Editing a nanobody against a NifU N-terminal domain protein

The target is the NIF system FeS cluster assembly NifU N-terminal domain-containing protein from Rhodospirillales.

Target sequence: MIDNIYNKDVIRLAANISGLEQIDNACSRISLRSPLCGSSIEVAIVVKDTIITGYSQKITACALGQASASIMANAVKGKSRNNIITVRDQVKVMLNSGVINFEPDWIQLACLLPAREAKARHGAILLPFDAVLKAFGECENN

Starting nanobody, numbered sequentially along the chain: QVQLQESGGGLVQAGGSLRLSCAASGNIFSNNAMGWYRQAPGKEREFVAAIGASGLPGYADSVKGRFTISRDNAKNTVYLQMNSLKPEDTAVYYCASATNGYWGQGTQVTVSS

Co-folded model of the target and the binder:
Amino acid sequence: MIDNIYNKDVIRLAANISGLEQIDNACSRISLRSPLCGSSIEVAIVVKDTIITGYSQKITACALGQASASIMANAVKGKSRNNIITVRDQVKVMLNSGVINFEPDWIQLACLLPAREAKARHGAILLPFDAVLKAFGECENN
Amino acid sequence: QVQLQESGGGLVQAGGSLRLSCAASGNIFSNNAMGWYRQAPGKEREFVAAIGASGLPGYADSVKGRFTISRDNAKNTVYLQMNSLKPEDTAVYYCASATNGYWGQGTQVTVSS
């Protein structure tokens, strides 16, 4: 059971997190903390023509949160706010009901399905998505 | 250009089985999640199944228990075993990779009642 949650795909993603280099031209820099699990993330984004063109992150989380952040960093460039809302909602559906429905760019998120049984970890998994959406909102206000 | 190539579609009666294959290049297959999607006439393309690089599978609710996704890493190939087929499974089936959003050209599956 626990081995399924921290499977080889999760471990590989957590070990290979990208987007750690600081960017200087971000229109928004957001820090969020998950109140239930204590995980935190800082994201910085660049938005041009309603599309994310730059991304930077710092994540403090278990391997599940690190894998989620890794997937975000790999896929986020080229995405609109609505793209991120859609995938976040799909992650919530997967974690709550076991139903998987991801576009190909996000298909690696399916490796997090076993974490459905670890409700205390759901906040860490959603954190990169929530942070990007909050950051997107700040870019739109500027 | 190395591509994704689906095969194994066809016409089958309800209750029957088919096995789809998708051959992929090493650069889009290795260490990547692979997936199957389908599109029925007049409907949006929908997720069917995914498999992680380690072999961990995931399924849409509508196919869970009837379809099995698997992969052969030595052959850079992903499979979809489809059992207990229903007319509503009729669609063009597409193989996909997480890397750069590559899609295959699709293979037609038709399930007659």
């Amino acid at each position: 059971m626990i081995d399924n949650i921290y499977n080889k795909d999760v471990i590989r993603l957590a070990a290979n997190i990208s987007g750690l280099e600081q960017i200087d031209n971000a229109c928004s820099r957001i820090s969020l903390r998950s109140p239930l699990c204590g995980s935190s993330i800082e994201v910085a984004i660049v938005v041009k023509d309603t599309i994310i063109t730059g991304y930077s992150q710092k994540i403090t989380a278990c391997a599940l949160g690190q894998a989620s952040a890794s997937i975000m960093a790999n896929a986020v460039k080229g995405k609109s706010r609505n793209n991120i809302i859609t995938v976040r909602d799909q992650v919530k559906v997967m974690l709550n009901s076991g139903v998987i429905n991801f576009e190909p760019d996000w298909i690696q998120l399916a490796c997090l399905l076993p974490a459905r049984e670890a409700k205390a970890r759901h906040g860490a998994i959603l954190l990169p998505f929530d942070a990007v959406l909050k950051a997107f909102g700040e870019c739109e206000n500027n | 250009q190395v591509q994704l190539q689906e095969s194994g579609g066809g016409l089958v009666q309800a209750g029957g089985s088919l096995r789809l294959s998708c051959a992929a290049s090493g650069n889009i297959f290795s260490n990547n999640a692979m997936g199957w999607y389908r599109q029925a006439p007049g409907k949006e393309r929908e997720f069917v199944a995914a498999i992680g690089a380690s072999g961990l599978p995931g399924y849409a609710d509508s196919v869970k228990g009837r379809f099995t996704i698997s992969r052969d890493n030595a052959k850079n190939t992903v499979y979809l075993q489809m059992n207990s087929l229903k007319p509503e499974d009729t669609a063009v089936y597409y193989c996909a990779s997480a890397t750069n959003g590559y899609w295959g050209q699709g293979t037609q599956v038709t399930v007659s009642s």

All structures and binding effects here are computed estimates, untested by experiment.

Problem 1. Each round edits the template, the best design so far. Binder A33, in CDR1, rests against target I107 and Q108. Describe how the A33E variant binds compared with the template.

Solution. It is predicted to bind far more weakly, and the edit is dropped. No reliable pose emerges. A long, charged glutamate probably fits poorly where a methyl group meets the target's nonpolar I107.

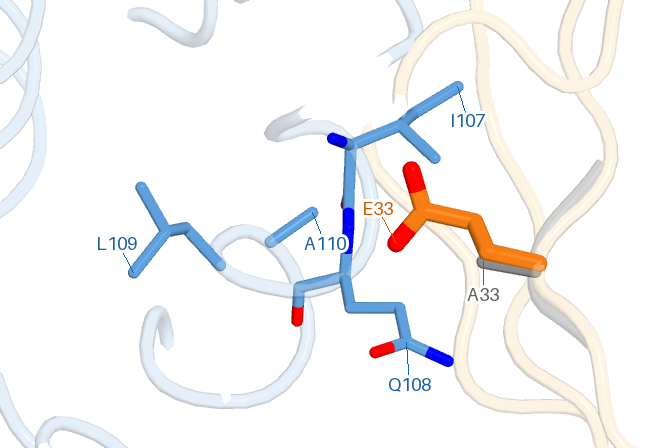
A33E overlaid on the template's pose, with the old side chain gray, the new one orange and target I107, Q108, L109 and A110 blue. These views use one predicted model apiece and draw its polar contacts as dashes; the text follows the consensus of the predictions, so the two can differ.

Problem 2. Binder Y59, in CDR2, only grazes target I100. Does the Y59L variant bind more tightly than the template?

Solution. No, predicted binding is essentially unchanged, so the template stays. Leucine also grazes I100, while binder F47 gains contact with target I107. Position 59 seems too peripheral for this swap to matter.

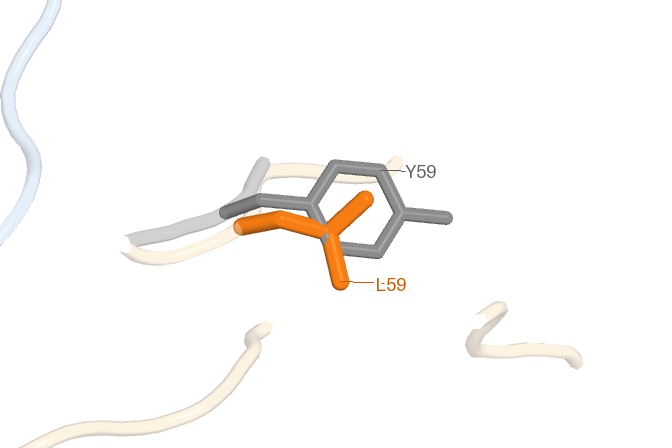
Y59L, with no target residue near enough to draw.

Problem 3. Binder S97, in CDR3, lightly brushes target P104. Rank S97R against the template: which binds more strongly?

Solution. The template is predicted to bind far more strongly and is kept. The variant cannot be placed with confidence. Serine's faint contact explains little, though arginine may simply be too bulky here.

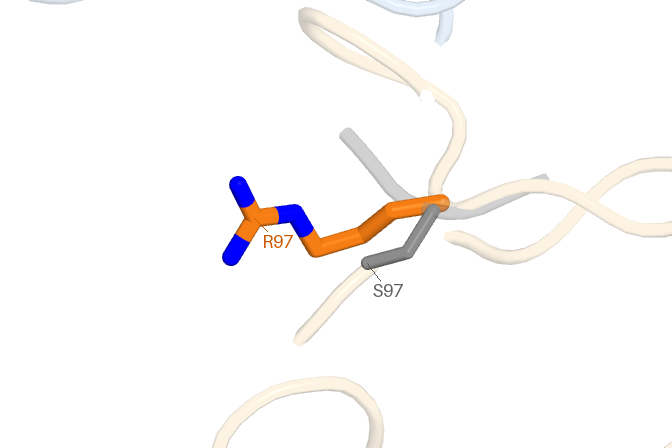
S97R overlaid on the template's pose, with no target residue in drawing range.

Problem 4. Binder G52, in CDR2, just reaches target D9. Describe how the G52H variant binds compared with the template.

Solution. Its computed binding is much weaker, and the template stands. There is no dependable pose to inspect, but histidine's rigid, polar ring may be unable to adapt to the surface around target D9.

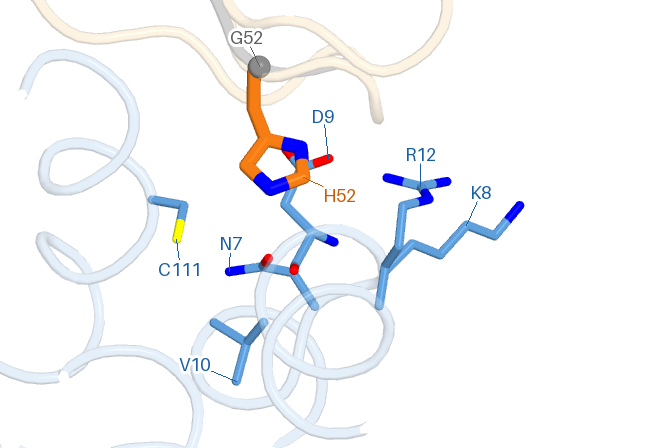
G52H overlaid on the template's pose, near target K8, D9, R12 and C111.

Problem 5. Binder N31, in CDR1, has glancing contact with target R12 and Q108. Does the N31H variant bind more tightly than the template?

Solution. No; predicted binding is weaker, so asparagine stays. The variant's placement is uncertain, and such marginal contacts do not explain the loss.

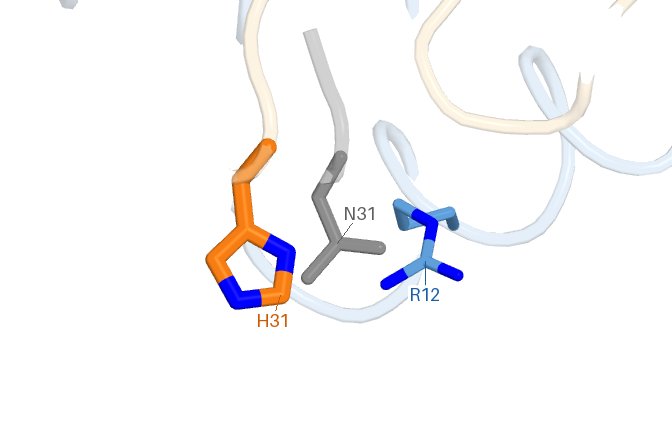
N31H beside target R12.

Problem 6. Binder G52 has no side chain and scarcely meets target D9. Rank G52M against the template: which binds more strongly?

Solution. The variant is predicted to be far stronger and becomes the template. Methionine lies against target D9, Q108 and C111. Binder A98 gains contact with target I107, while binder A33 loses target Q108 and binder Y37 stops packing against target F102 and I107. A flexible, largely nonpolar chain probably fills space that glycine leaves empty, bending where histidine's ring cannot.

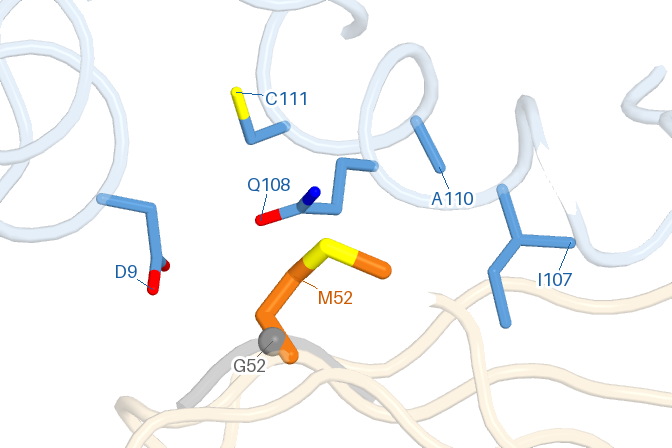
G52M among target D9, I107, Q108, A110 and C111.

Problem 7. Binder S54, in CDR2, hydrogen-bonds to target D9 through both backbone and side chain. Describe how the S54A variant binds compared with the template, which now carries G52M.

Solution. It is expected to bind more weakly, so serine stays. Alanine keeps the backbone bond and touches target K8, but has no hydroxyl to offer the carboxylate of D9. That missing hydrogen bond is the likely cost.

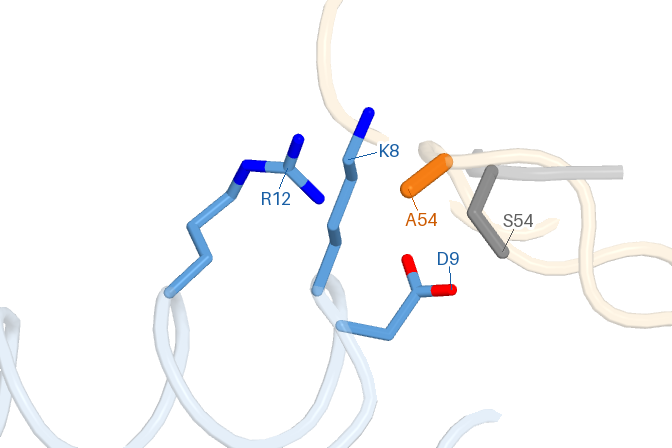
S54A beside target K8, D9 and R12.

Problem 8. Binder G35, in CDR1, makes faint contact with target I107. Does the G35D variant bind more tightly than the template?

Solution. No; modelled binding is far weaker, and the edit is discarded. No trustworthy pose is found. Aspartate beside the hydrophobic I107 would plausibly shed water without finding a partner for its charge.

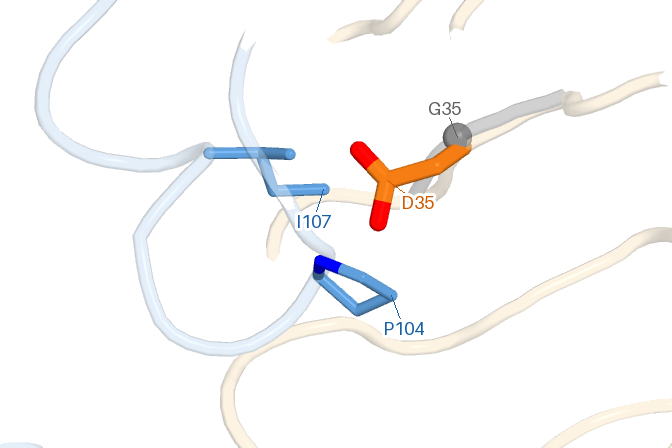
G35D overlaid on the template's pose, near target P104 and I107.

Problem 9. Binder G101, in CDR3, skims target D105. Rank G101R against the template: which binds more strongly?

Solution. Neither; they look equivalent in the prediction, and the template stays. Arginine leans on D105 but also nears the positive charge of target K79. Binder A33 regains target Q108, while binder A50 and A98 lose target I107. The gains and losses may cancel.

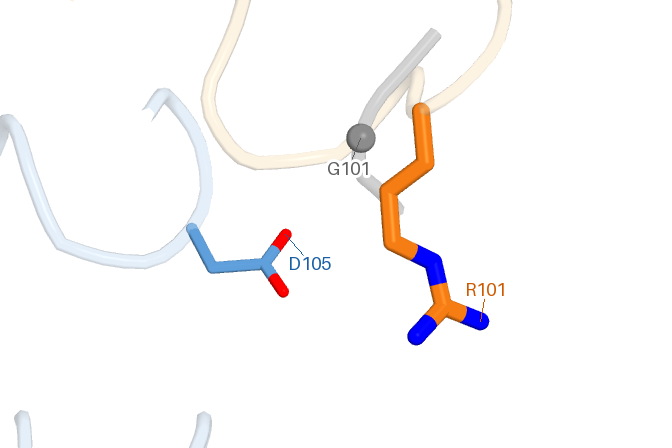
G101R beside target D105.

Problem 10. Binder G35 sits just within reach of target I107. Describe how the G35S variant binds compared with the template.

Solution. It is predicted to bind much as the template does and is not adopted. Serine hardly engages target I107 either, and that residue gains contact with binder F47 while losing binder A33 and A98. A small, neutral side chain seems tolerable where aspartate is not.

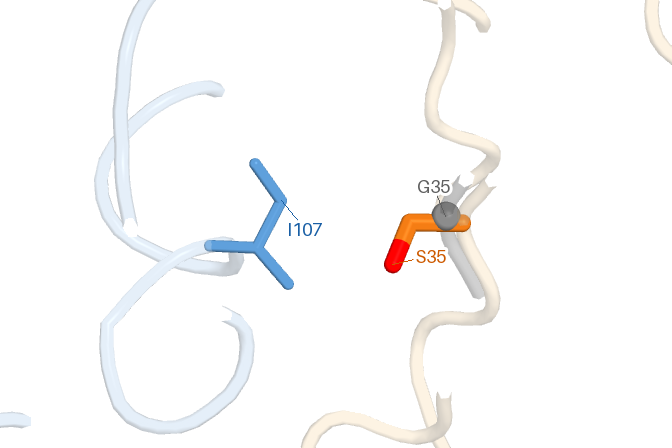
G35S beside target I107.

Problem 11. The edit G35Y puts an aromatic ring where the binder's glycine grazes target I107. Does this variant bind more tightly than the template?

Solution. No; computed binding is far weaker, so glycine remains. The variant has no convincing pose. Since serine is tolerated, tyrosine probably exceeds the space available.

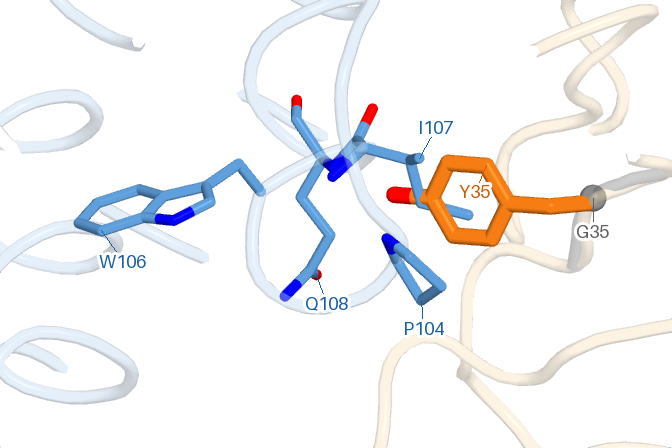
G35Y overlaid on the template's pose, near target P104, W106, I107 and Q108.

Problem 12. Binder S54 holds target D9 with backbone and hydroxyl hydrogen bonds. Rank S54K against the template: which binds more strongly?

Solution. The template does, by a wide predicted margin, and is retained. Lysine keeps the backbone bond and lies along target K8, D9 and R12. Binder A53 gains a backbone bond to D9, and binder A98 loses target I107. The added contacts apparently cannot replace the hydroxyl, and positive charge near K8 and R12 may deepen the loss.

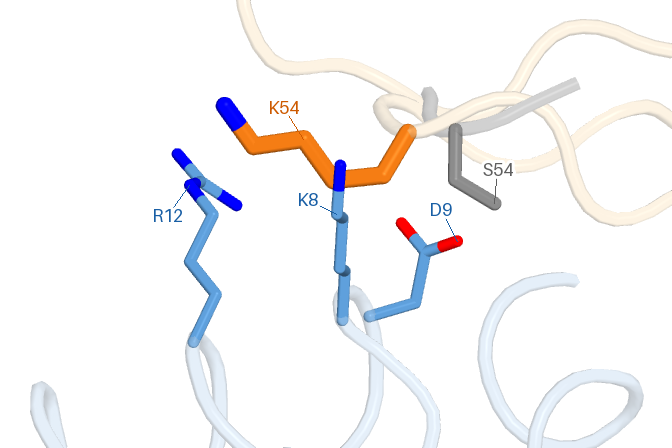
S54K beside target K8, D9 and R12.

Problem 13. Binder G58, in CDR2, brushes target I100. Describe how the G58N variant binds compared with the template.

Solution. Its predicted binding is about the same, leaving the template unchanged. Asparagine settles against target A110, but a polar amide probably gains little from meeting a lone methyl group.

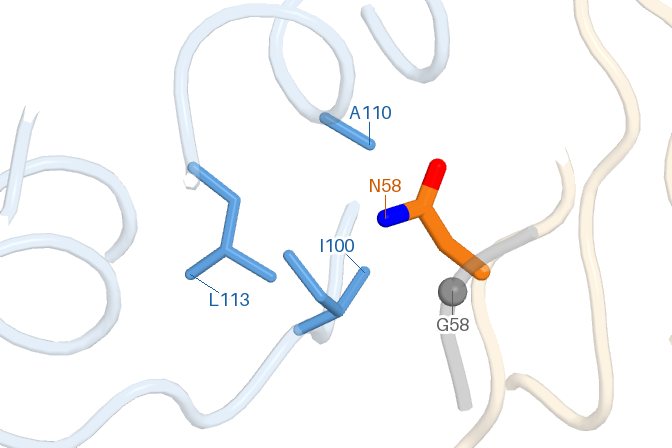
G58N near target I100, A110 and L113.

Problem 14. Binder A98, in CDR3, sits against target I107. Does the A98V variant bind more tightly than the template?

Solution. No; binding is expected to be far weaker, and the edit is dropped. No reliable pose results. Valine might seem a natural partner for isoleucine, but it branches right beside the backbone, which may crowd this spot or distort the loop.

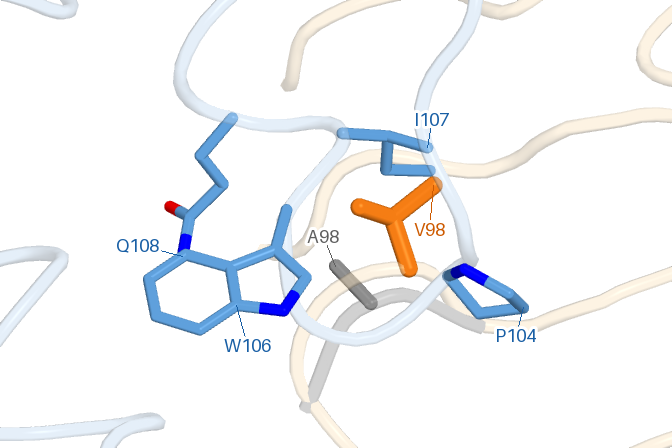
A98V overlaid on the template's pose, near target P104, W106, I107 and Q108.

Problem 15. Binder G101 has only marginal contact with target D105. Rank G101P against the template: which binds more strongly?

Solution. Neither; their computed binding is similar, so glycine stays. Proline makes no lasting target contact. Binder A33 picks up target Q108, and binder A50 loses target I107. With both arginine and proline tolerated, this position probably lies at the interface's rim.

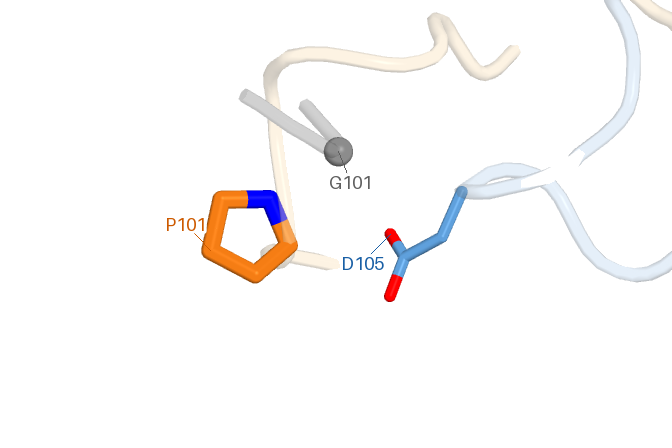
G101P near target D105.

Problem 16. The edit S54R replaces the binder serine whose backbone and hydroxyl bond to target D9. Describe how this variant binds compared with the template.

Solution. It is predicted to bind far more weakly and is set aside. Arginine retains the backbone bond and contacts target K8 and D9, but the side-chain bond is gone and its charge sits near target R12. Repulsion likely compounds the loss of the hydroxyl.

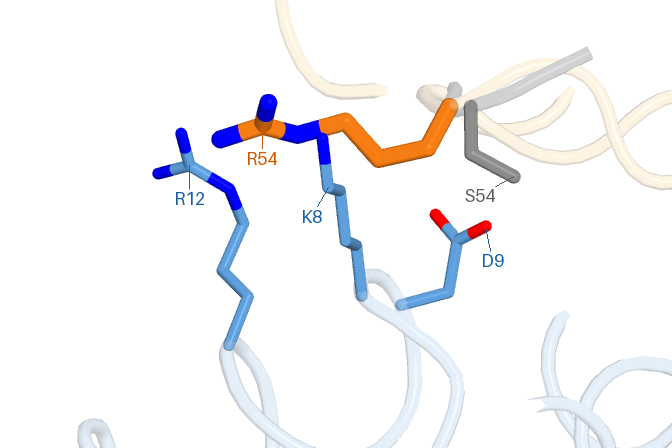
S54R beside target K8, D9 and R12.

Problem 17. The edit S54N puts a neutral amide in place of the binder hydroxyl that bonds to target D9. Does this variant bind more tightly than the template?

Solution. No; modelled binding is much weaker, and serine is kept. The pose is unresolved. Asparagine can donate hydrogen bonds, but may be too large to reproduce serine's geometry. Size could also explain why alanine is the least damaging replacement.

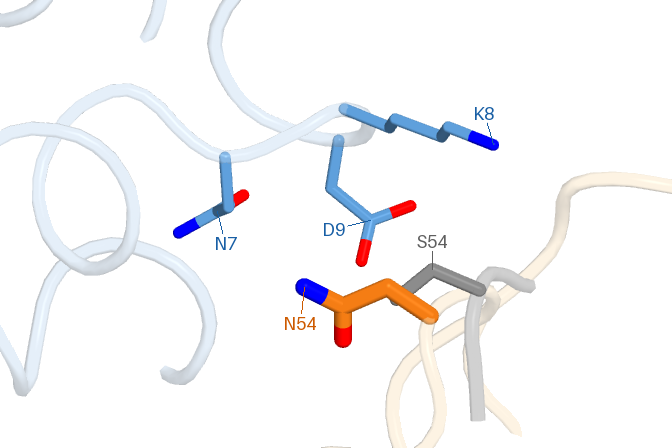
S54N overlaid on the template's pose, near target N7, K8 and D9.

Problem 18. Binder A98 meets target I107 with only a methyl side chain. Rank A98N against the template: which binds more strongly?

Solution. The variant is predicted to be stronger and becomes the template. Asparagine keeps the I107 contact and extends to target Q108. Binder A33 also regains Q108, while binder A50 loses I107. Asparagine branches farther from the backbone than valine, so it may avoid crowding while offering glutamine a polar neighbor, though no hydrogen bond between them is seen.

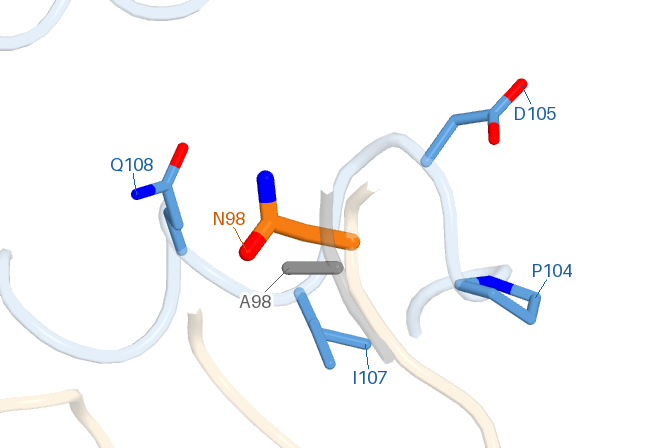
A98N among target P104, D105, I107 and Q108.

The best design overall carries G52M/A98N. It has a confidently modelled interface and is predicted to bind far more strongly than the starting nanobody.

Final sequence: QVQLQESGGGLVQAGGSLRLSCAASGNIFSNNAMGWYRQAPGKEREFVAAIMASGLPGYADSVKGRFTISRDNAKNTVYLQMNSLKPEDTAVYYCASNTNGYWGQGTQVTVSS

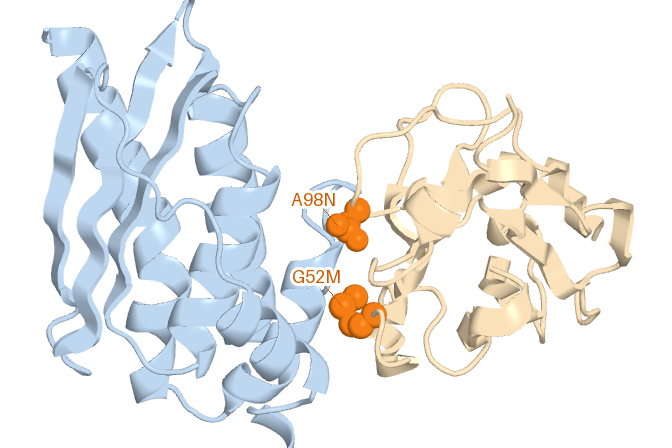
The whole final complex, with the target pale blue, the binder pale orange and the G52M/A98N side chains as orange spheres.

The predictions favor a binder that covers target I107, Q108 and C111 while hydrogen-bonding to target D9. On the binder, that means flexible, nonpolar methionine at 52, the largest gain; asparagine at 98, spanning I107 and Q108; serine's small hydroxyl at 54; and compact alanine at 33. The binder's framework supplies further contacts, although no round tests them: Y37 bonds to the backbone of target F102, binder F47 covers target I100 and N101, and binder Y37 and W103 join A96 of CDR3 around target P104.

The predictions disfavor acidic side chains at binder 33 and 35, tyrosine at 35, arginine at 97, histidine at 31 or 52, valine at 98, and every tested replacement at 54, especially the larger ones. The edits tried at binder 58, 59 and 101 leave predicted binding about where it is.